User: What stands out on this target is an arginine on a helix, a fixed positive charge with greasy neighbours. The target is a transcriptional repressor, CopY family protein, from Gammaproteobacteria, and the binder is a nanobody.
Target sequence: MKLGELEKLLLNYLWRVKIANAKQAHLHFEKIRGGTLNTIQSTLDRLYKKGLLSRKKCSHAFAYSPAIERKELLGSLITDITQELAKNDSEAVLEAFVDISSQLDPLSLQRLEDLIASRKNEIIKKDD
Starting nanobody sequence: EVQLVESGGGLVQAGGSLRLSCVASGIDIEGLLLAWYRQPPGNERDWVATILDTLTKYADSVKGRFTVSRDNAKNTLYLQMNSLEPEDTATYYCWDDYNDIWGQGTLVTVSS

Backbone model:
Amino acid sequence: MKLGELEKLLLNYLWRVKIANAKQAHLHFEKIRGGTLNTIQSTLDRLYKKGLLSRKKCSHAFAYSPAIERKELLGSLITDITQELAKNDSEAVLEAFVDISSQLDPLSLQRLEDLIASRKNEIIKKDD
Amino acid sequence: EVQLVESGGGLVQAGGSLRLSCVASGIDIEGLLLAWYRQPPGNERDWVATILDTLTKYADSVKGRFTVSRDNAKNTLYLQMNSLEPEDTATYYCWDDYNDIWGQGTLVTVSS
Repeated sequence: MKLGELEKLLLNYLWRVKIANAKQAHLHFEKIRGGTLNTIQSTLDRLYKKGLLSRKKCSHAFAYSPAIERKELLGSLITDITQELAKNDSEAVLEAFVDISSQLDPLSLQRLEDLIASRKNEIIKKDD
Repeated sequence: EVQLVESGGGLVQAGGSLRLSCVASGIDIEGLLLAWYRQPPGNERDWVATILDTLTKYADSVKGRFTVSRDNAKNTLYLQMNSLEPEDTATYYCWDDYNDIWGQGTLVTVSS
């Protein structure tokens, strides 16, 4: 799945605000990057057709909400890349993930370690 | 010069209720997308509720217990919190999407 720059920005916006119509999204992005309401509307419609947003008709316009959470989309994209480029070489994927996390900020490695510990505890409890 | 000021926080027993207010100045809230967030002690800020005109959306953890509303004549956003639990203990902030500004926060403490 390929996402354009504005599609990514709108997804991040909707993950933050949880529900918006094209007018509210346009007001938000007009002051940051400019652009037209028509461009925002067509981009929201594309995201809806891609299954990344849901929508509900309210009065005179659609209100859009995320249909998929950020974590779910990231997992799908990582899975696609892993299957196409790494051929299920999990060690290569893990090494790349650690390297990227180290470059982002010093606390990312600690967060990764904490997440691993939590997941191991959940697996142990489930088996009991 | 846009400001948001939260109030109505305090100490309340589990099962109790509180009503938070967020008074806006320097901007008319009518037509704005507004939200409530909360930051539990020692934790990151969590989304609670969003309101846009008549549309509302709530975090799963507060659905059925919290109600967001607004009074445009008083330029005030409200959060009615019922059936409070100790896990609701946090500093509550209102947020204005258009100006990307936060209030100073109001502390809610729910005791057992």
What should I know before the first trial?

Advisor: Residues are numbered sequentially along each chain, not by an antibody scheme. The arginine is the target's Arg16. Around it lie Tyr13, Val17, Gln24, Leu27, His28 and Lys31 on helices, Lys18 to Asn21 in a loop, and Cys58, Ala63 and Ser65 on strands. The starting design has no pose the model trusts. All of this, structures and outcomes alike, is computed; no assay stands behind it. Mutations carry forward only when predicted binding improves.

User: The first trial puts tyrosine in place of Thr50 in CDR2 and phenylalanine in place of Asp97 in CDR3. Does the pair raise binding?

Advisor: It doesn't; predicted binding is about flat, so the working design stays as it was. Both mutations swap a small or charged side chain for a large aromatic one, but neither version has a reliable pose, so contacts can't explain the result.

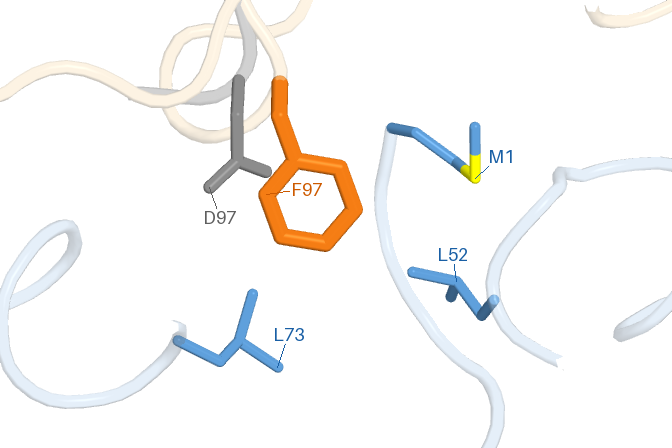
Phenylalanine in place of Asp97 (new side chain orange, old one gray) with target residues Met1, Leu52 and Leu73 in blue, the old binder laid onto the new pose. The close-ups each come from a single predicted structure, whose polar contacts are dashed; the text follows the consensus of the predictions, so the two can differ.

User: Next, phenylalanine in place of Leu52 in CDR2, with asparagine in place of Tyr98 in CDR3. How does this variant stack up against the working design?

Advisor: Behind it, by prediction. Leu52 gains an aromatic ring while position 98 loses one. With no dependable pose before or after, the loss can't be pinned on either mutation.

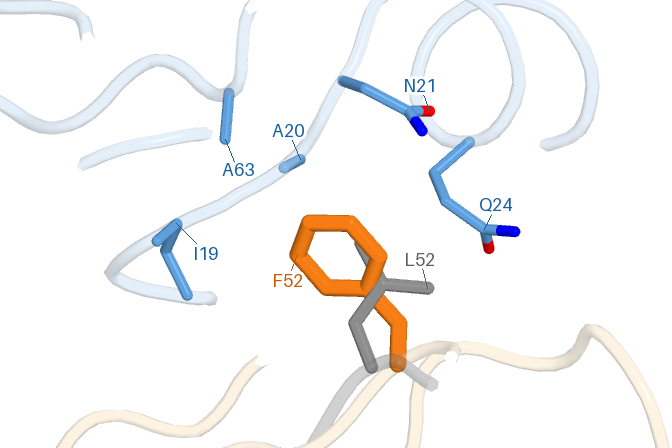
Phenylalanine in place of Leu52, with target residues Ile19, Ala20, Asn21, Gln24 and Ala63.

User: True or false: isoleucine in place of Leu33 in CDR1, plus asparagine in place of Asp97, changes binding very little?

Advisor: False; predicted binding improves, and both mutations join the working design. A confident pose now appears. Ile33 lies against the target's Val17, Ala20 and Gln24, and Asn97 against Val17. Losing Asp97's charge may help beside greasy Val17, though the two mutations can't be separated.

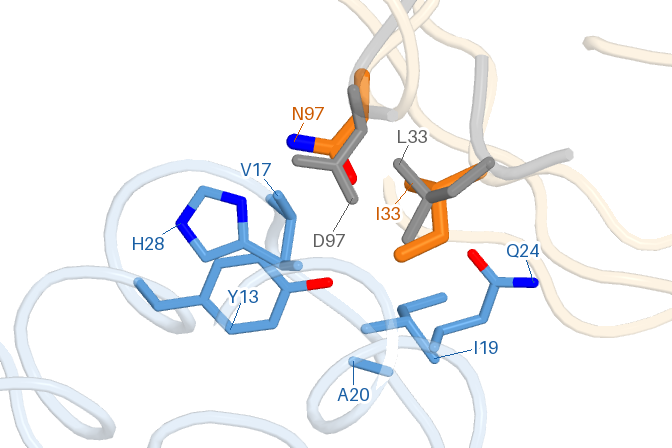
Isoleucine in place of Leu33 and asparagine in place of Asp97, with target residues Tyr13, Val17, Ile19, Ala20, Gln24 and His28.

User: With isoleucine in place of Thr50 and tyrosine in place of Leu52, both in CDR2, is binding tightened or loosened?

Advisor: Loosened, and by a wide margin, in the prediction. Thr50 had rested on the target's Lys18, and Leu52 on Ile19 and Ala20; the variant has no reliable pose. One likely factor is tyrosine's polar hydroxyl, a poor match for Ile19 and Ala20.

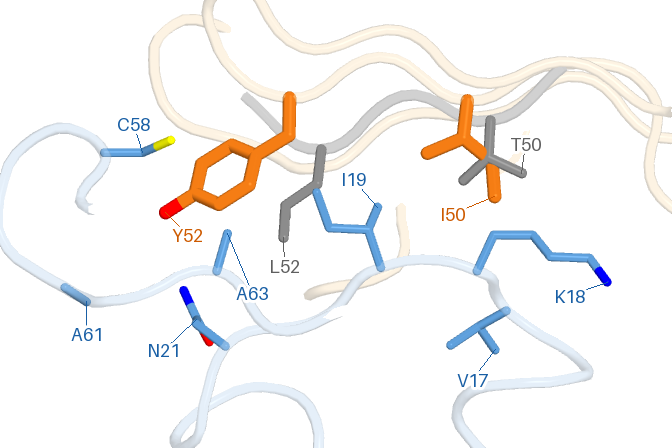
Tyrosine in place of Leu52 and isoleucine in place of Thr50, with target residues Val17, Lys18, Ile19, Asn21, Cys58, Ala61 and Ala63.

User: Is the variant with isoleucine in place of both Asp53 in CDR2 and Asn97 in CDR3 a stronger binder than the working design?

Advisor: No, it is predicted to be far weaker. Asp53 had only a marginal contact with the target's Cys58, while Asn97 sat against Val17. The trusted pose is gone. Isoleucine could in principle sit against valine too, so the old contacts don't explain the drop.

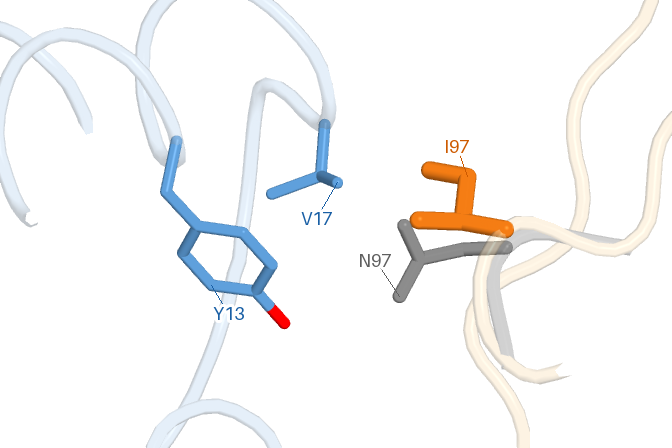
Isoleucine in place of Asn97, with target residues Tyr13 and Val17, the variant laid onto the earlier design's pose.

User: Could phenylalanine in place of Thr50, with glutamine in place of Asp100 in CDR3, cost the binder some of its grip?

Advisor: Yes, the predicted grip loosens greatly. Thr50 had been against the target's Lys18, and Asp100 had formed a salt bridge with Arg16. Neither contact survives in a confident pose. Neutral glutamine can't replace that salt bridge, which probably contributes, but phenylalanine's bulk came along with it.

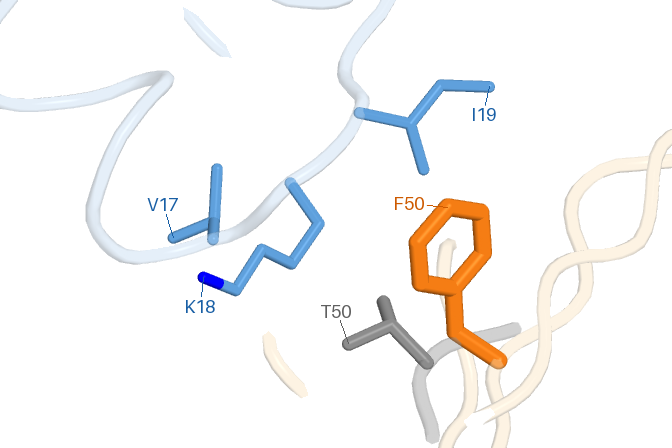
Phenylalanine in place of Thr50, with target residues Val17, Lys18 and Ile19.

User: Serine in place of Ile33 and glutamate in place of Leu52: does that raise binding?

Advisor: It doesn't; it lowers predicted binding sharply. Ile33 had covered the target's Val17, Ala20 and Gln24, and Leu52 had covered Ile19 and Ala20. Both replacements are polar, and glutamate is charged, which likely suits these mostly greasy contacts badly. No firm pose remains.

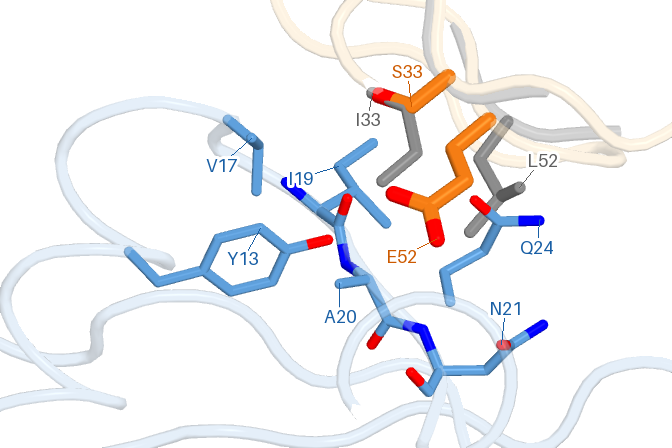
Glutamate in place of Leu52 and serine in place of Ile33, with target residues Tyr13, Val17, Ile19, Ala20, Asn21 and Gln24, the variant laid onto the earlier design's pose.

User: How does tyrosine in place of Leu52, now with serine in place of Tyr98, compare with the working design?

Advisor: Behind it, the prediction says. Leu52 loses its place on the target's Ile19 and Ala20, and Tyr98 its backbone hydrogen bond to Lys31, as the pose becomes unreliable. Tyrosine's hydroxyl may again be unwelcome at position 52. Serine also has a backbone, so the lost hydrogen bond isn't simply a missing side chain.

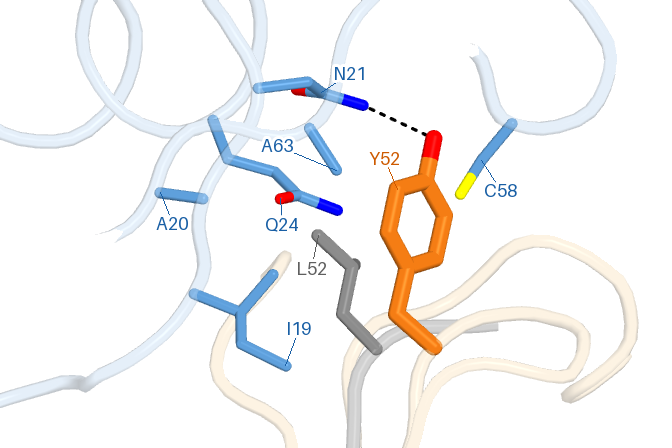
Tyrosine in place of Leu52, with target residues Ile19, Ala20, Asn21, Gln24, Cys58 and Ala63.

User: True or false: leucine in place of Ile33, with asparagine in place of Asp53, leaves binding much the same?

Advisor: False; predicted binding deteriorates badly. Ile33 had its contacts with the target's Val17, Ala20 and Gln24, and Asp53 a faint one with Cys58. Leucine is as greasy as isoleucine and the same size, so the contacts don't account for so large a loss.

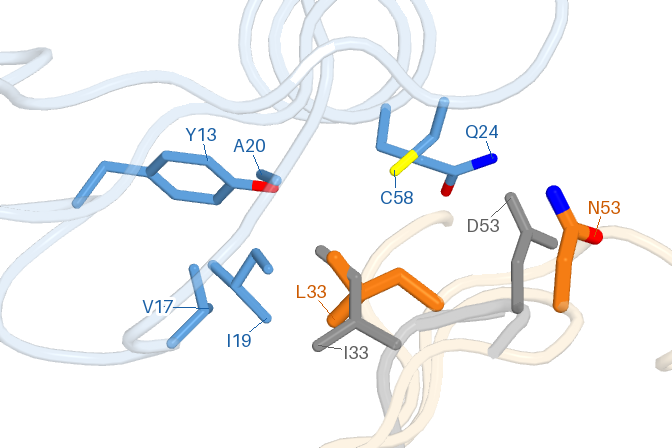
Leucine in place of Ile33 and asparagine in place of Asp53, with target residues Tyr13, Val17, Ile19, Ala20, Gln24 and Cys58.

User: Tyrosine in place of Thr50 returns, now with isoleucine in place of Thr56, also in CDR2. Is binding tightened or loosened?

Advisor: Loosened, by a large predicted margin. Thr50 had been resting on the target's Lys18, whereas Thr56 only grazed Ile19. With the pose no longer trustworthy, tyrosine's much greater size at position 50 is a plausible culprit, but not an isolated one.

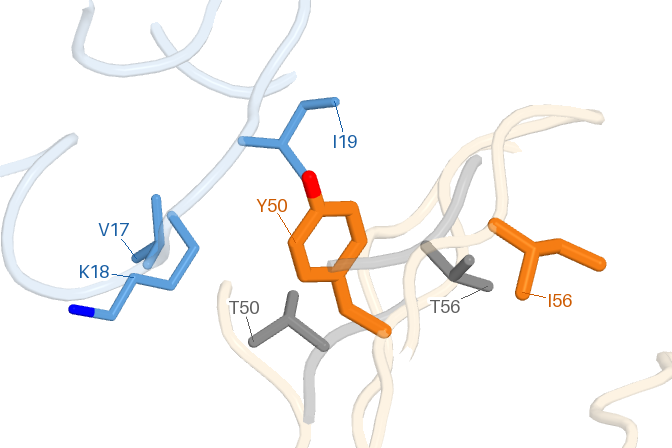
Tyrosine in place of Thr50 and isoleucine in place of Thr56, with target residues Val17, Lys18 and Ile19.

User: Is the binder stronger with threonine in place of Leu32 in CDR1 and proline in place of Thr50?

Advisor: No, much weaker by prediction. Leu32 had just a slight contact with the target's Gln24; Thr50 had the fuller one, with Lys18. The model loses its confident pose. Proline is rigid and may disturb the loop, though the change at Leu32 could matter too.

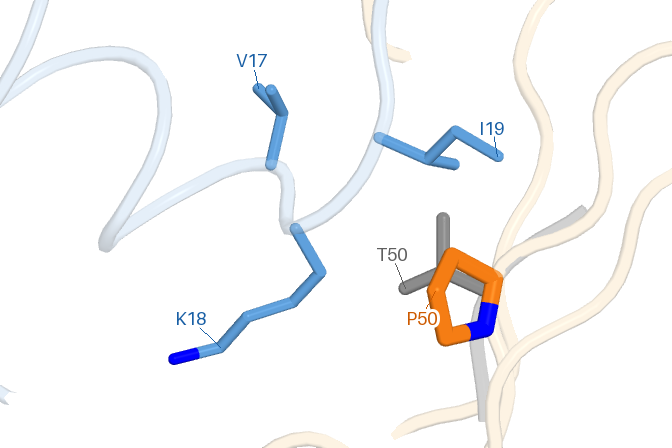
Proline in place of Thr50, with target residues Val17, Lys18 and Ile19.

User: Could phenylalanine in place of Leu52, with serine in place of Asn99 in CDR3, weaken the grip?

Advisor: No, the predicted grip tightens, and both mutations are carried forward. Leu52 touched the target's Ile19 and Ala20; Phe52 keeps those and adds Asn21, Gln24 and Ala63, probably because its ring is larger. Position 99 has no lasting contact either way. Elsewhere, Asp53 gains contact with Cys58 and a hydrogen bond to Ser59, and Asn97 gains one to Gln24. In exchange, Trp95 leaves Arg16, Asn97 leaves Val17, and Tyr98 loses its backbone hydrogen bond to Lys31.

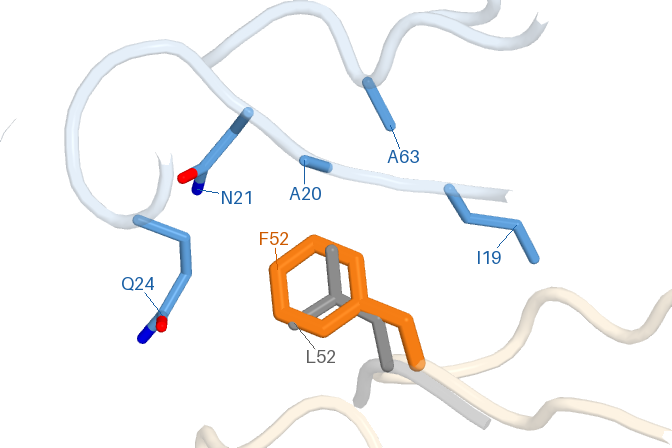
Phenylalanine in place of Leu52, with target residues Ile19, Ala20, Asn21, Gln24 and Ala63.

User: Does phenylalanine in place of Leu55, with arginine in place of Lys57, both in CDR2, raise binding?

Advisor: It doesn't; predicted binding falls far. Leu55 had nestled against the target's Ile19, Lys56 and Cys58, and Lys57 against Ile19 and Ser65. No confident pose is left. Arginine keeps the positive charge, so lost charge isn't the reason; added bulk may be.

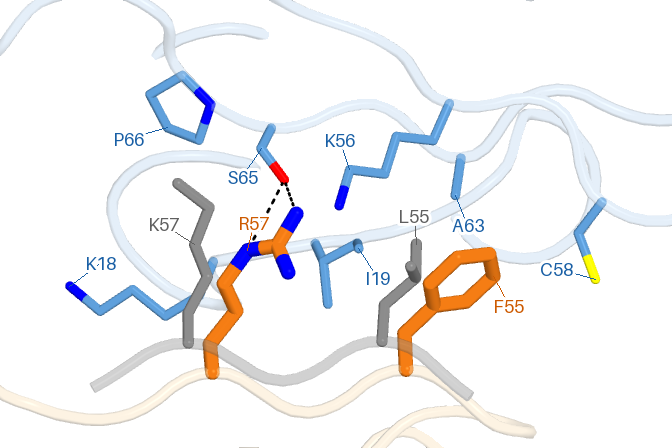
Phenylalanine in place of Leu55 and arginine in place of Lys57, with target residues Lys18, Ile19, Lys56, Cys58, Ala63, Ser65 and Pro66.

User: How does the variant with tyrosine in place of Gly31 and leucine in place of Ile33, both in CDR1, stack up against the working design?

Advisor: Far ahead of it, by prediction, so both mutations are carried forward. Residue 31 keeps its backbone hydrogen bond to the target's Gln24. Leu33 keeps Ile33's contacts with Val17, Ala20 and Gln24 and adds a backbone hydrogen bond to Gln24. Side chains of Tyr37, Thr50 and Lys57 now hydrogen-bond to the backbone of Arg16, Val17 and Lys18 respectively. Thr50's packing on Lys18 and Asp53's contacts with Cys58 and Ser59 disappear. The extra hydrogen bonds probably help, but Tyr31's own share is unclear.

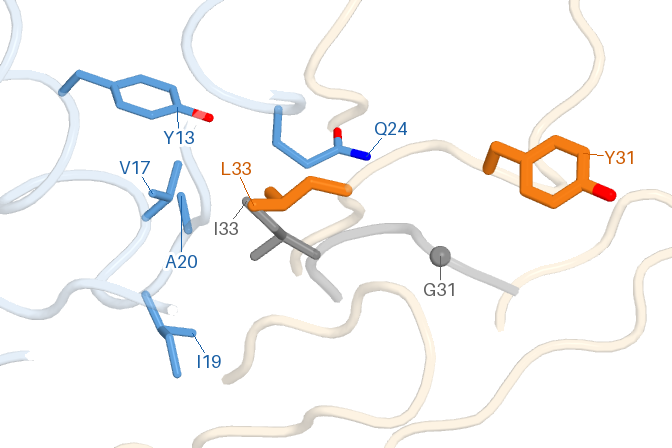
Leucine in place of Ile33 and tyrosine in place of Gly31, with target residues Tyr13, Val17, Ile19, Ala20 and Gln24.

User: True or false: arginine in place of Leu32, with threonine in place of Ser99, hardly changes binding?

Advisor: False; predicted binding deteriorates severely. Leu32 had light contact with the target's Gln24 and Leu27, and Ser99 with Lys31. The pose is no longer dependable. Arginine's charge may sit badly near greasy Leu27.

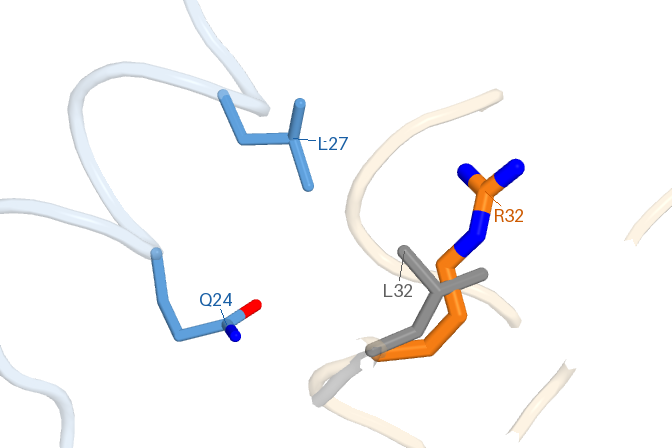
Arginine in place of Leu32, with target residues Gln24 and Leu27, the variant laid onto the earlier design's pose.

User: With valine in place of Thr50 and glutamine in place of Lys57, is binding tightened or loosened?

Advisor: Loosened, and heavily, in the prediction. Thr50's side chain had hydrogen-bonded to the backbone of the target's Val17 and touched Ile19; that of Lys57 had bonded to the backbone of Lys18 and lain along Lys18 and Ile19. Valine is close to threonine in size but has no hydroxyl, so it can't make that hydrogen bond, a likely part of the loss.

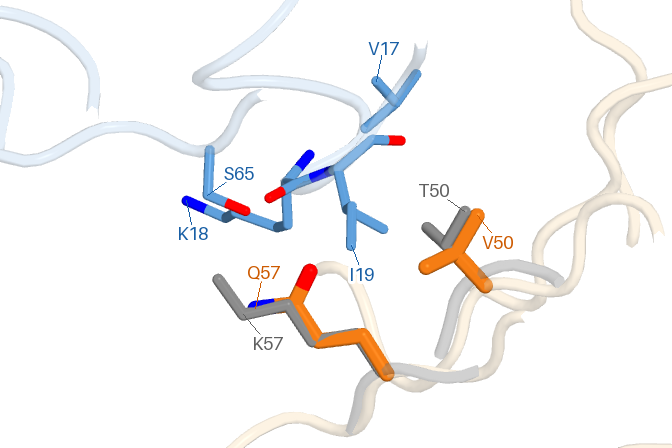
Glutamine in place of Lys57 and valine in place of Thr50, with target residues Val17, Lys18, Ile19 and Ser65, the variant laid onto the earlier design's pose.

User: Is the variant with phenylalanine in place of Leu33 and glutamate in place of Asp100 stronger?

Advisor: No, far weaker by prediction. Leu33 had covered the target's Val17, Ala20 and Gln24, and Asp100 had paired with Arg16 and touched His28. The confident pose vanishes. Glutamate keeps the negative charge, so charge alone doesn't explain this; the larger side chains may fit poorly.

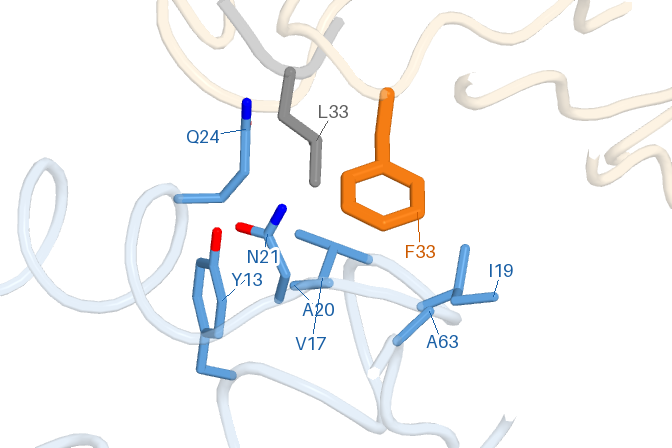
Phenylalanine in place of Leu33, with target residues Tyr13, Val17, Ile19, Ala20, Asn21, Gln24 and Ala63.

User: Could serine in place of Leu32, with aspartate in place of Lys57, cost some grip?

Advisor: Yes, the predicted grip loosens greatly. Leu32 had only brushed the target's Gln24 and Leu27, while Lys57 had bonded to the backbone of Lys18 and packed on Lys18 and Ile19. Aspartate is shorter and reverses the charge, so it probably can't stand in for lysine. No trusted pose results.

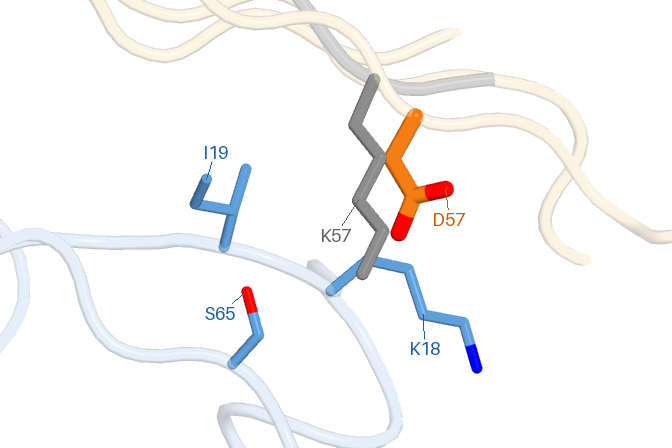
Aspartate in place of Lys57, with target residues Lys18, Ile19 and Ser65.

User: Does tyrosine in place of Phe52, with isoleucine in place of Trp95 in CDR3, raise binding?

Advisor: It doesn't; it lowers predicted binding by a wide margin. Phe52 had covered the target's Ile19, Ala20, Asn21 and Gln24, and Trp95 had covered Arg16, Val17 and His28. The model can't place the variant confidently. Isoleucine is smaller than tryptophan and has no ring, so it likely covers less, while tyrosine adds a hydroxyl at 52.

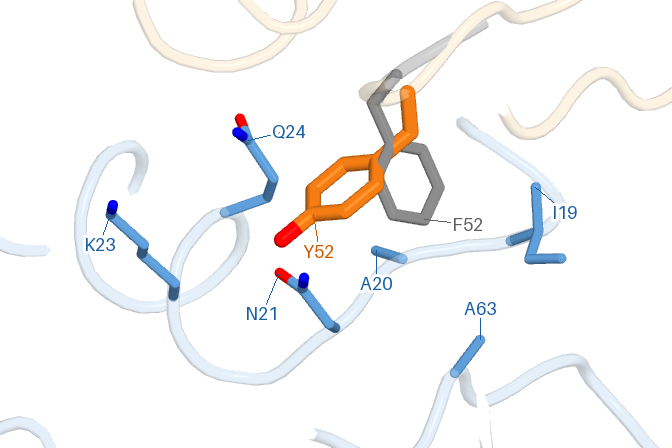
Tyrosine in place of Phe52, with target residues Ile19, Ala20, Asn21, Lys23, Gln24 and Ala63, the variant laid onto the earlier design's pose.

User: Which design finishes best?

Advisor: The one with Tyr31, Phe52, Asn97 and Ser99; position 33 is back to its original leucine. It is predicted to bind far better than the start, with a confident interface.
Final nanobody sequence: EVQLVESGGGLVQAGGSLRLSCVASGIDIEYLLLAWYRQPPGNERDWVATIFDTLTKYADSVKGRFTVSRDNAKNTLYLQMNSLEPEDTATYYCWDNYSDIWGQGTLVTVSS

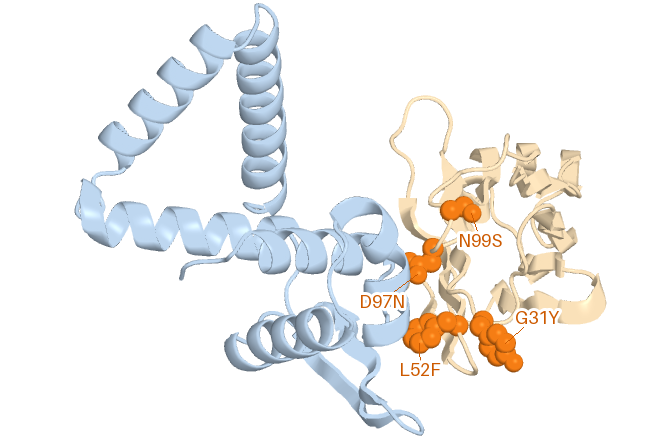
The whole final complex, with the target in pale blue, the binder in pale orange and the side chains that differ from the start as orange spheres.

User: So what does this target want from a binder?

Advisor: The predictions favor a greasy center with polar anchors around it. Most mutations were tried in pairs, so these lessons are provisional.

At position 33, leucine or isoleucine covers the target's Val17, Ala20 and Gln24; serine and phenylalanine did poorly. Leucine did too when paired with asparagine at 53, so its partners matter. At 52, phenylalanine spans Ile19 to Gln24, though it also appeared in one losing pair; avoid tyrosine and glutamate. Leu32 and Leu55 are best left greasy and unchanged.

Keep Thr50, small and able to hydrogen-bond to Val17's backbone: no replacement helped, whether bulky, rigid or lacking the hydroxyl. Keep Lys57 for Lys18's backbone, since arginine, glutamine and aspartate all came with losses. Asp100 answers Arg16's charge, and neither glutamine nor glutamate replaced it successfully. Asn97 hydrogen-bonds to Tyr13 and Gln24; isoleucine there came with a loss. Trp95 offers a broad aromatic surface to Arg16, Val17 and His28, and Tyr98 sits on Leu27, so both are worth keeping.